Fitting an antibody to a charged site on an SRPBCC family protein

How do you bind a surface where acids, arginines and greasy side chains sit side by side? Covering a charge strips away its water, and the binder has to offer something in return. That is the problem posed by our target, an SRPBCC family protein from Bacteroidota.

Here is the target: MGARSTETGQVTNTTDREIVTTRIIEAQRELVWKAFTDPKALAQWYGPNGFKLTTKVFEFEEGGDWIFVMHSPDGRDYPNWVQFRTITRPARIMHDHGADEGEVMFRAEITFDDLGDRTRVTLRSVFSTKEALEVVVREHGAVEGAKQTLARLDEYLKQIRNNG

And here is our starting antibody Fv: VH: EVKLQESGGGLVQPGGSLKLSCATSGFAFDFYYMYWVRQTPEKRLEWVAYITDEEYSPYYPDTVKGRFTISRDNAKNTLYLQMSRLKSEDTAMYYCARGMMGRGMAYWGQGTTVTVSS VL: DIVLTQSPSSLSASLGDTITITCHASQNVGKSLSWYQQKPGNIPKLLIYKASYLFTGVPSRFSGSGSGTGFTLTISSLQPEDIATYYCQQQYKNTVTFGGGTKLEIK

In silico complex, binder last:
């Protein structure tokens, strides 16, 4: 089965306030890891279709911050603040994510399963409340956005292979 | 709105026990470390205990280790401090606080007073 | 345990001054150092965390700097509402300690 039950770990009963998205990425795990940990790479692939990002702070270490703005295709800006909690290279990143400091909208766990020349990436997002999840699903298309984000990662890594 | 409300303070004799509670609302309690911090009559701030979010790992300074027990009930969004073998130097205002390692404590309750006096 | 030593213990300054308060840690705490303001009769209020991050809603005339063992809180353009006691606090690993406080008065 996909990575949900075996790869997301076990947390206290959060199934009513989480989104889990999995994709097999056509790249070795080390290359996939690098794409998540390099702000220049993140600027090229991270986010739903049509979004771009600008990073203000990127401190990839436990206790570090990633502070950035997502620029939507319609010209709106969305501030983002990530706080890295656990980093187990090259297999797992756990971080808190919100718009502003100190207020966690969701907790994200990213896992990277080694499939040889490919990698299974799982994004698990646990929202602060069920209501918060419902808002982002209904009003912002969070499930489709997460799928698009992983599709963009896959395409980015294919382009890197072709260029060099 | 983030809310923290302490209760259970009072007057107790040396050697006695008290259990403090901190009821919380307005945030995902299981996403945060929770702290007890006290302020002495001399206005010194002293950390008393903290407990981690997922592992429920408690930490204490030597001054209270073995006498105080921090616990959390994530289903009730409530933090506890069981205090035993109280001494006069435990007299203080006891605050609960929400924080995260290395990021300070941004939200504090109003405190509950513990007075240890014969 | 990690001891935090604040200097000075008290300070008197004029409106409009720039003042500094220092906090020395007995061991390297990286950037895991926070500053709090406590006005008389009030609970402590977070000003700065991770040595230099200004907490939301705190005026920009407050700033923090340092890493390792030496840290500084700077208040520029001192205002009447800045009358308070200021505390530093570390949580580098499993322990939390506070400095002894610095009482600021306006003359």
């Amino acid at each position: 089965m996909g990575a949900r039950s075996t790869e997301t770990g076990q947390v206290t009963n959060t199934t009513d306030r989480e989104i889990v998205t999995t994709r097999i990425i056509e790249a070795q795990r080390e290359l996939v890891w690098k794409a998540f940990t390099d702000p220049k790479a993140l600027a090229q692939w991270y986010g739903p279709n049509g979004f771009k990002l600008t990073t203000k702070v990127f401190e990839f270490e436990e206790g570090g911050d990633w502070i950035f703005v997502m620029h939507s295709p319609d010209g709106r800006d969305y501030p983002n603040w990530v706080q890295f909690r656990t980093i187990t290279r090259p297999a797992r990143i756990m971080h808190d994510h919100g718009a502003d400091e100190g207020e966690v909208m969701f907790r994200a766990e990213i896992t990277f399963d080694d499939l040889g020349d490919r990698t299974r990436v799982t994004l698990r997002s646990v929202f602060s409340t069920k209501e918060a999840l419902e808002v982002v699903v209904r009003e912002h298309g969070a499930v489709e956005g997460a799928k698009q984000t992983l599709a963009r990662l896959d395409e980015y890594l294919k382009q890197i292979r072709n260029n060099g | 709105e983030v809310k923290l409300q302490e209760s259970g303070g009072g007057l107790v004799q040396p050697g006695g026990s008290l259990k403090l509670s901190c009821a919380t609302s307005g945030f995902a309690f299981d996403f945060y470390y929770m702290y007890w911090v006290r302020q002495t009559p001399e206005k010194r701030l002293e950390w008393v205990a903290y407990i981690t979010d997922e592992e429920y790992s408690p930490y204490y300074p030597d001054t209270v280790k073995g006498r105080f027990t921090i616990s959390r009930d994530n289903a009730k969004n409530t933090l506890y401090l069981q205090m035993s073998r109280l001494k006069s130097e435990d007299t203080a205002m006891y605050y609960c606080a929400r924080g995260m390692m290395g990021r300070g404590m941004a939200y504090w309750g109003q405190g509950t007073t513990v007075t240890v006096s014969s | 345990d990690i001891v935090l030593t604040q200097s000075p213990s008290s300070l008197s300054a004029s409106l409009g001054d720039t003042i500094t308060i220092t906090c020395h840690a007995s061991q390297n705490v990286g950037k895991s150092l926070s500053w709090y303001q406590q006005k008389p009769g009030n609970i402590p209020k977070l000003l700065i965390y991770k040595a230099s991050y200004l907490f939301t809603g705190v005026p920009s005339r407050f700033s923090g700097s340092g890493s390792g063992t030496g840290f500084t809180l700077t208040i520029s353009s001192l205002q009447p509402e800045d009358i308070a006691t200021y505390y530093c606090q570390q949580q580098y690993k499993n322990t939390v300690t506070f400095g002894g406080g610095t009482k600021l008065e306006i003359k």

I mark antibody residues HC for heavy chain or LC for light chain; all others belong to the target. Numbering is sequential along each chain. The structures are computed, and every change in binding is a prediction rather than a measurement.

At the start, the antibody covers several strands and a loop running from Glu101 to Val104. Each mutant is made from the best design so far and compared with it, and a substitution carries forward only when I say so.

1. We begin in CDR-H3, with HC arginine 98 to leucine. The arginine forms a salt bridge with Glu103 and a hydrogen bond to the backbone of Gly102. This mutant is expected to be a much weaker binder. Leucine finds no lasting partner, and HC Tyr32 also loses its hold on Val104, so the arginine probably helps position this whole target loop against the antibody.

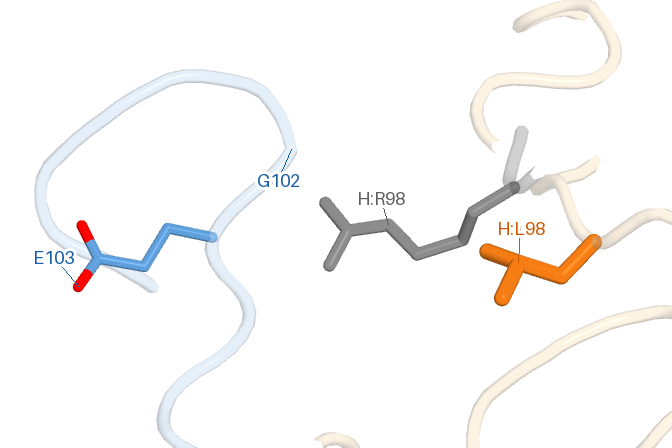
HC arginine 98 to leucine, with the old side chain gray, the new one orange, and target residues Gly102 and Glu103 blue. The close-ups each come from a single predicted structure, whose polar contacts are dashed; the text follows the consensus of the predictions, so the two can differ.

2. Now take LC tyrosine 53 to lysine, in CDR-L2. The tyrosine only grazes Val57, Glu59, Asp65 and Ile67. We get what is expected to be a stronger binder, and it becomes the best design so far. Lysine forms salt bridges with Glu59 and Asp65, while the antibody shifts and gives up some packing elsewhere. A positive charge likely suits these acids better than a neutral ring does.

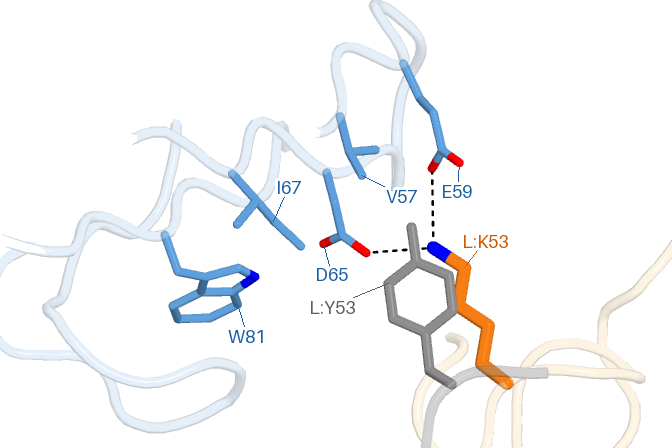
LC tyrosine 53 to lysine, beside Val57, Glu59, Asp65, Ile67 and Trp81.

3. Next is HC serine 57 to lysine, in CDR-H2, where the serine has no consistent contact with the target. The mutant is expected to bind about as well as before. Lysine finds no partner either, which suggests that added positive charge does little unless it meets an acid.

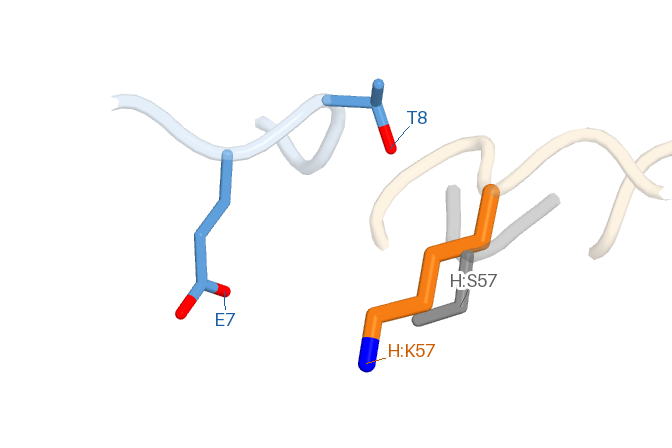
HC serine 57 to lysine, shown with Glu7 and Thr8.

4. In the same loop, consider HC glutamate 54 to phenylalanine. The glutamate makes a salt bridge with Arg107. Predicted binding is essentially unchanged. The ring merely brushes Arg107, and HC Ala28 comes to rest against Ser128. Perhaps the bridge is dispensable because the neighbouring HC Asp53 also pairs with that arginine.

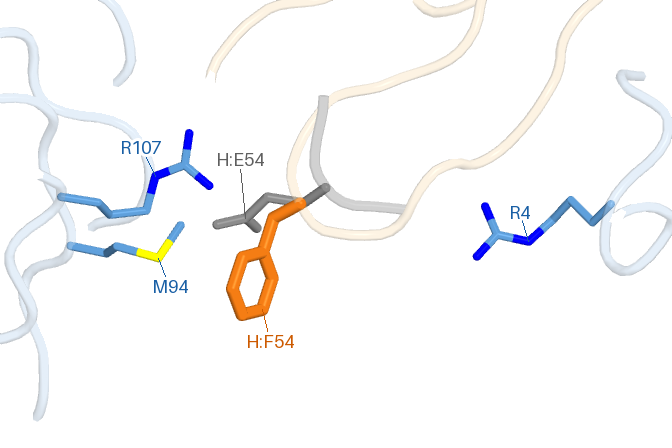
HC glutamate 54 to phenylalanine, with Arg4, Met94 and Arg107.

5. Over in CDR-H1, we have HC tyrosine 32 to leucine. The tyrosine lies against Val104 and hydrogen bonds to the backbone of Gly102 and Val104. Here we expect a far weaker binder. Leucine makes no stable contact, the antibody moves, and the bridge from HC Arg98 to Glu103 is among the losses. Hydrophobic character alone apparently cannot replace a long ring tipped with a hydroxyl.

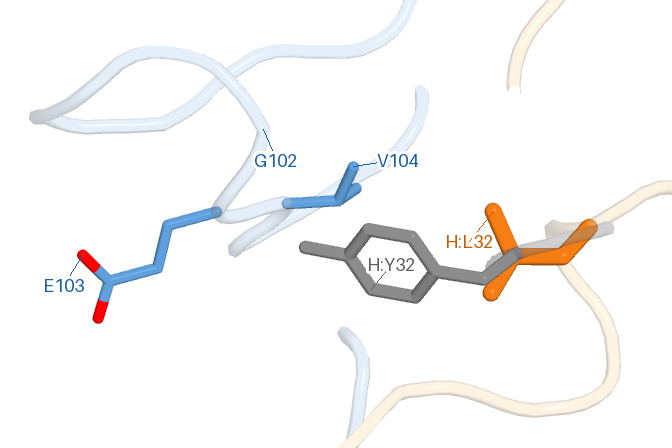
HC tyrosine 32 to leucine, near Gly102, Glu103 and Val104.

6. Next door comes HC phenylalanine 31 to glutamate. The phenylalanine nestles among Val104, Phe106, Arg107, Phe127 and Ser128, and its backbone hydrogen bonds to Arg107. The result is expected to be a much weaker binder. No reliable bound arrangement emerges, so I cannot describe new contacts. Putting a charge where a ring was packed is plausibly costly, even with an arginine nearby.

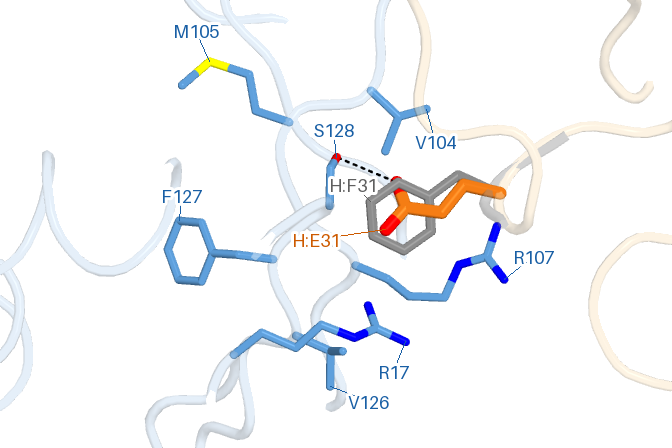
HC phenylalanine 31 to glutamate, with Val104, Arg107, Phe127, Ser128 and their neighbours.

7. Back in CDR-H3, the substitution is HC arginine 103 to glutamine. This arginine bridges to Asp65 and Glu101, hydrogen bonds to Gln83, and lies along Trp81, Gln83 and Glu101. A far weaker binder is expected. Glutamine only skims Trp81, Gln83 and Gly102, and the antibody shifts. Being shorter and neutral, it presumably cannot link the acids as arginine does.

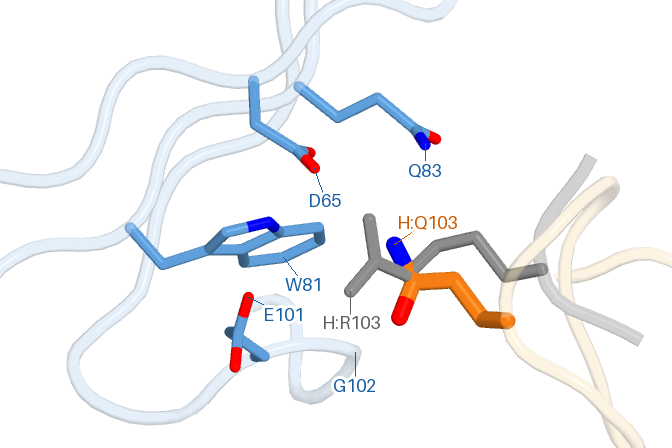
HC arginine 103 to glutamine, among Asp65, Trp81, Gln83, Glu101 and Gly102.

8. What about HC methionine 100 to valine? The methionine rests against Trp81, Gly102 and Val104. This one is expected to be a weaker binder. Valine keeps only Gly102, and HC Arg103 lets go of Gln83. Both side chains are hydrophobic, so the likely difference is reach and shape: methionine is long and flexible, while valine is short and branched.

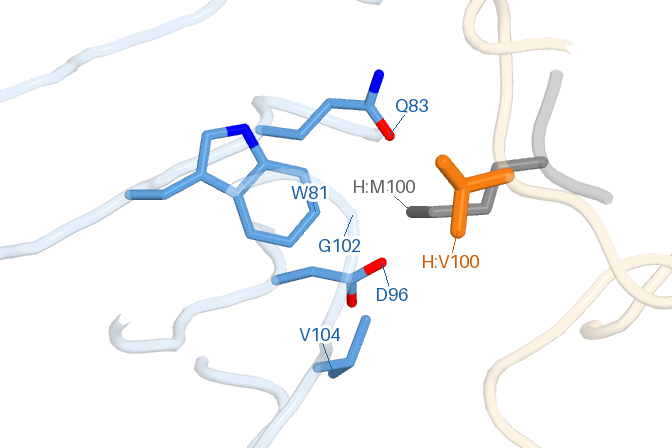
HC methionine 100 to valine, with Trp81, Gln83, Asp96, Gly102 and Val104.

9. We return to the light chain for LC lysine 53 to aspartate. The lysine pairs with Glu59 and Asp65. We expect a weaker binder from this change. Aspartate holds on to nothing, and HC Arg103 again loses Gln83. An acid facing acids is probably repelled, which supports the idea that charge matters at this position.

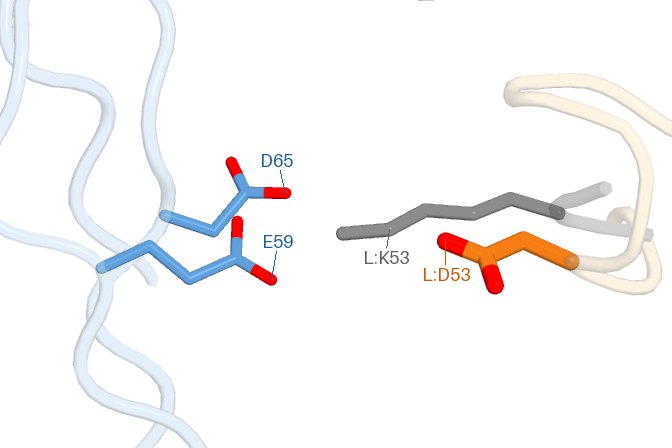
LC lysine 53 to aspartate, shown with Glu59 and Asp65.

10. Now comes HC arginine 103 to asparagine, replacing the side chain that engages Asp65, Trp81, Gln83 and Glu101. The mutant is expected to be a much weaker binder. Asparagine has no persistent contact, the antibody repositions, and HC Tyr32 loses its hydrogen bonds to the target backbone. As with glutamine, polarity seems a poor substitute for length and charge.

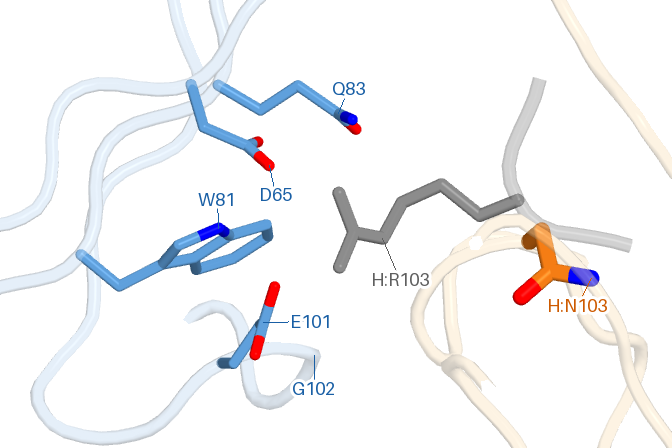
HC arginine 103 to asparagine, with Asp65, Trp81, Gln83, Glu101 and Gly102.

11. Consider HC tyrosine 32 to asparagine. Recall that the tyrosine leans on Val104 and bonds to the backbone there and at Gly102. Again, a far weaker binder is expected. Asparagine fails to engage the target, and HC Arg98 parts from Glu103. An amide can make hydrogen bonds, but this one is probably too short to deliver them.

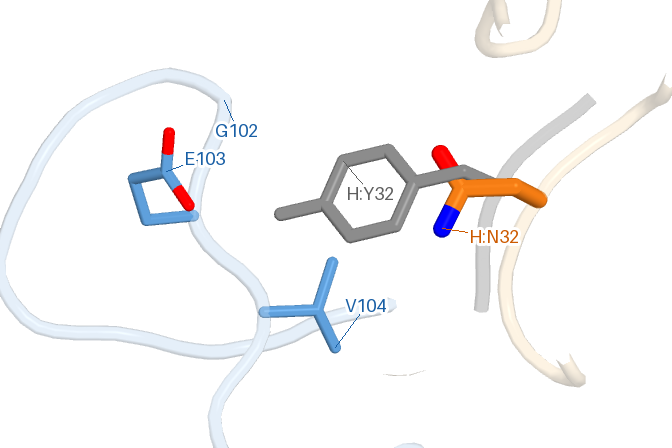
HC tyrosine 32 to asparagine, beside Gly102, Glu103 and Val104.

12. Here is HC arginine 98 to lysine, at the salt bridge with Glu103. It is expected to be a much weaker binder. Yet lysine keeps the bridge, so that contact does not explain the result. The antibody shifts, and the hydrogen bonds from HC Phe31 to Arg107 and from HC Tyr32 to Gly102 disappear as other contacts form. Arginine's flat guanidinium group may organize its neighbours in a way that lysine cannot.

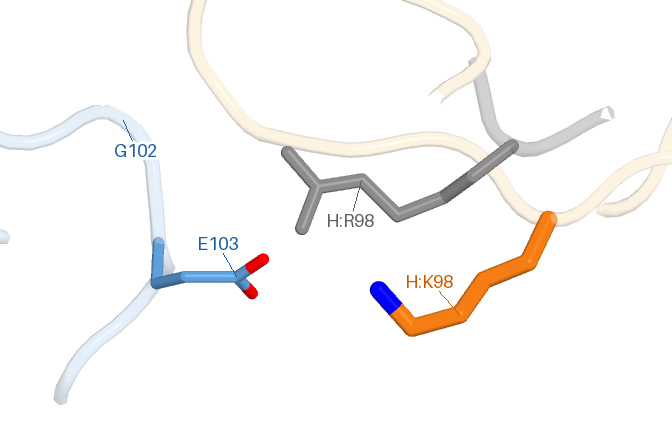
HC arginine 98 to lysine, near Gly102 and Glu103.

13. Next is HC phenylalanine 31 to isoleucine, where the ring is surrounded by Val104, Phe106, Arg107, Phe127 and Ser128. We expect a far weaker binder. The antibody cannot be placed with confidence, so any explanation is tentative. Since a hydrophobic replacement suffers along with a charged one, the ring's size and flat shape may be what counts.

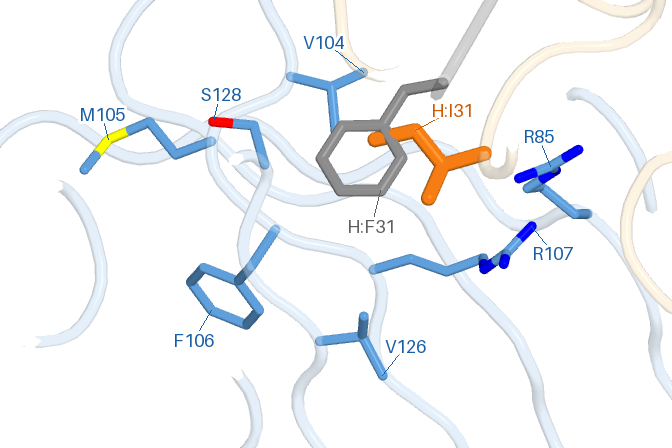
HC phenylalanine 31 to isoleucine, with Val104, Phe106, Arg107, Ser128 and their neighbours.

14. Then we have HC arginine 103 to tyrosine. The arginine pairs with Asp65 and Glu101 while lying against Trp81 and Gln83. A weaker binder is expected, though the drop is smaller than with either amide. Tyrosine makes only glancing contact with Trp81 and Gly102, the antibody moves, and LC Lys53 loses Glu59. The ring's bulk may compensate a little for the missing charge, but the contacts do not establish that.

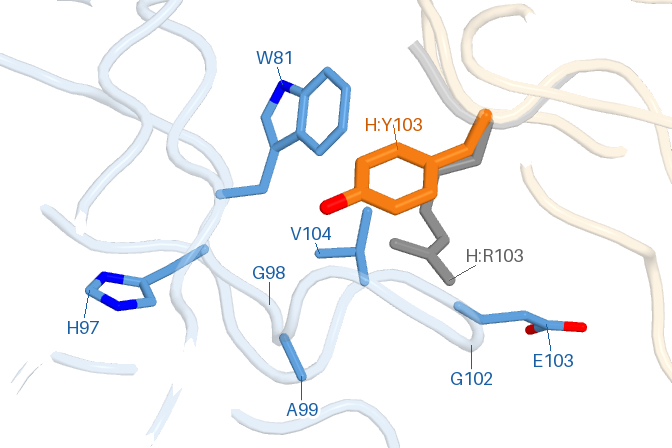
HC arginine 103 to tyrosine, with the old binder overlaid on the new pose near Trp81, Gly102, Glu103 and Val104.

15. Take HC arginine 98 to histidine, again changing the partner of Glu103. This mutant is expected to be a much weaker binder. Histidine makes no sustained contact, and Glu103 also loses its hydrogen bond from HC Tyr107. Shorter and mostly uncharged at neutral pH, histidine likely supplies neither the charge nor the geometry of arginine.

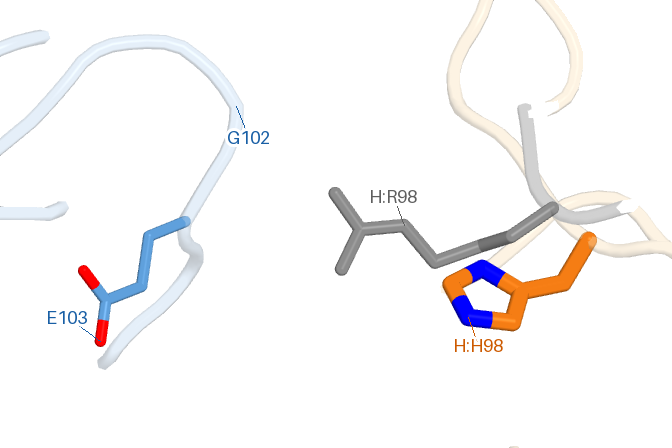
HC arginine 98 to histidine, shown with Gly102 and Glu103.

16. Now for HC tyrosine 32 to arginine, where the tyrosine holds Gly102 and Val104. The expectation is a far weaker binder. Arginine does form a salt bridge with Glu103, but the bonds to the loop backbone vanish, the antibody shifts, and HC Arg103 separates from Asp65. A new charge pair apparently cannot repay the loss of the tyrosine's fit.

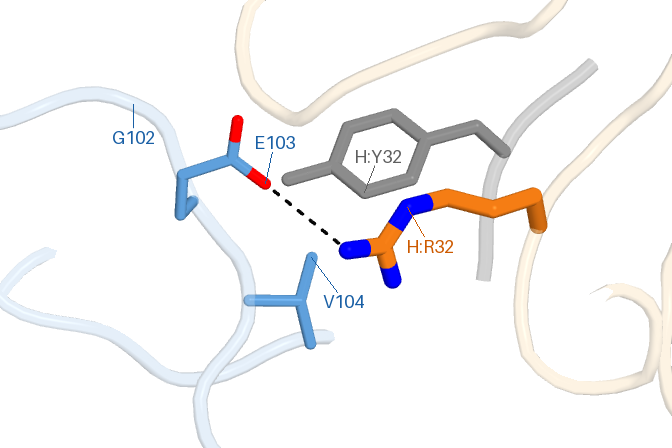
HC tyrosine 32 to arginine, with Gly102, Glu103 and Val104.

17. Staying in CDR-H1, we come to HC aspartate 30 to isoleucine. The aspartate forms a salt bridge with Arg17. This mutant is expected to be a stronger binder, and the substitution is kept. Isoleucine settles against Ser128, while the bridge goes, as does the bond from HC Tyr107 to Glu103. The contacts alone do not account for the gain. Possibly the bridge barely repaid the cost of taking water from aspartate, a cost that isoleucine avoids.

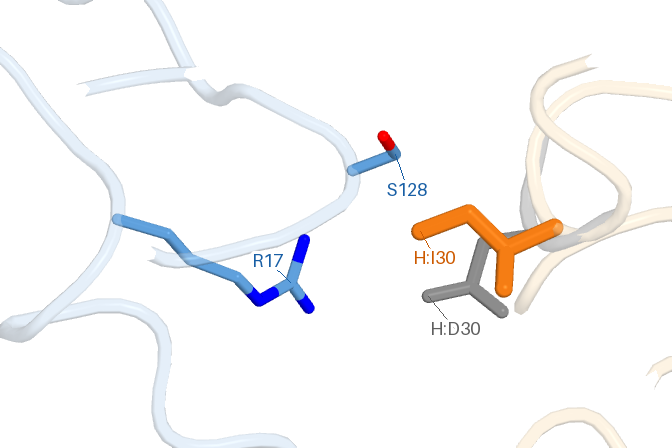
HC aspartate 30 to isoleucine, beside Arg17 and Ser128.

The best design overall therefore carries LC tyrosine 53 to lysine and HC aspartate 30 to isoleucine. It is expected to be a much stronger binder than the starting antibody, and its interface is predicted with confidence.

Here is its sequence: VH: EVKLQESGGGLVQPGGSLKLSCATSGFAFIFYYMYWVRQTPEKRLEWVAYITDEEYSPYYPDTVKGRFTISRDNAKNTLYLQMSRLKSEDTAMYYCARGMMGRGMAYWGQGTTVTVSS VL: DIVLTQSPSSLSASLGDTITITCHASQNVGKSLSWYQQKPGNIPKLLIYKASKLFTGVPSRFSGSGSGTGFTLTISSLQPEDIATYYCQQQYKNTVTFGGGTKLEIK

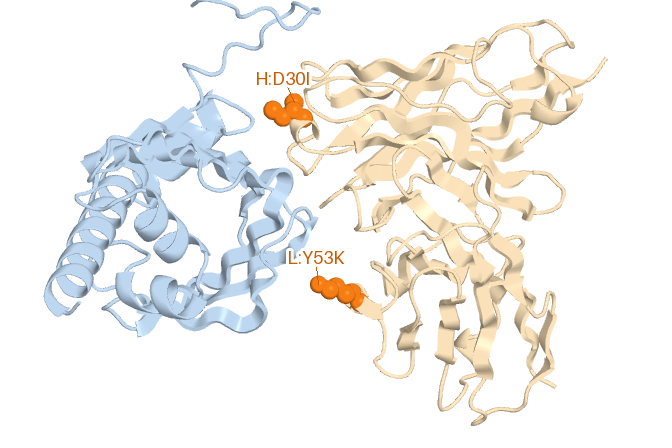
The final complex, with the target pale blue, the antibody pale orange, and the side chains that differ from the start as orange spheres.

So what does this target want? In CDR-H1, the predictions favor aromatic rings: HC Phe31 in the patch around Val104 and Phe127, and HC Tyr32 reaching the backbone of Gly102 and Val104. Beside them, at HC position 30, they prefer nonpolar isoleucine to aspartate. In CDR-H3, they favor the long, flexible HC Met100 against Trp81 and Val104.

Opposite the acids, they favor well-placed positive charge: HC Arg98 at Glu103, HC Arg103 at Asp65 and Glu101, and LC Lys53 at Glu59 and Asp65. HC Asp53 and LC Lys50 also form modelled salt bridges, though no mutant tests them, and HC positions 54 and 57 each tolerate the substitution tried.

The predictions argue against replacing the CDR-H1 rings, shortening HC Met100, or facing the acidic patch with another acid. They also argue against trading away either CDR-H3 arginine, and at HC position 98 that holds even when the replacement keeps the charge.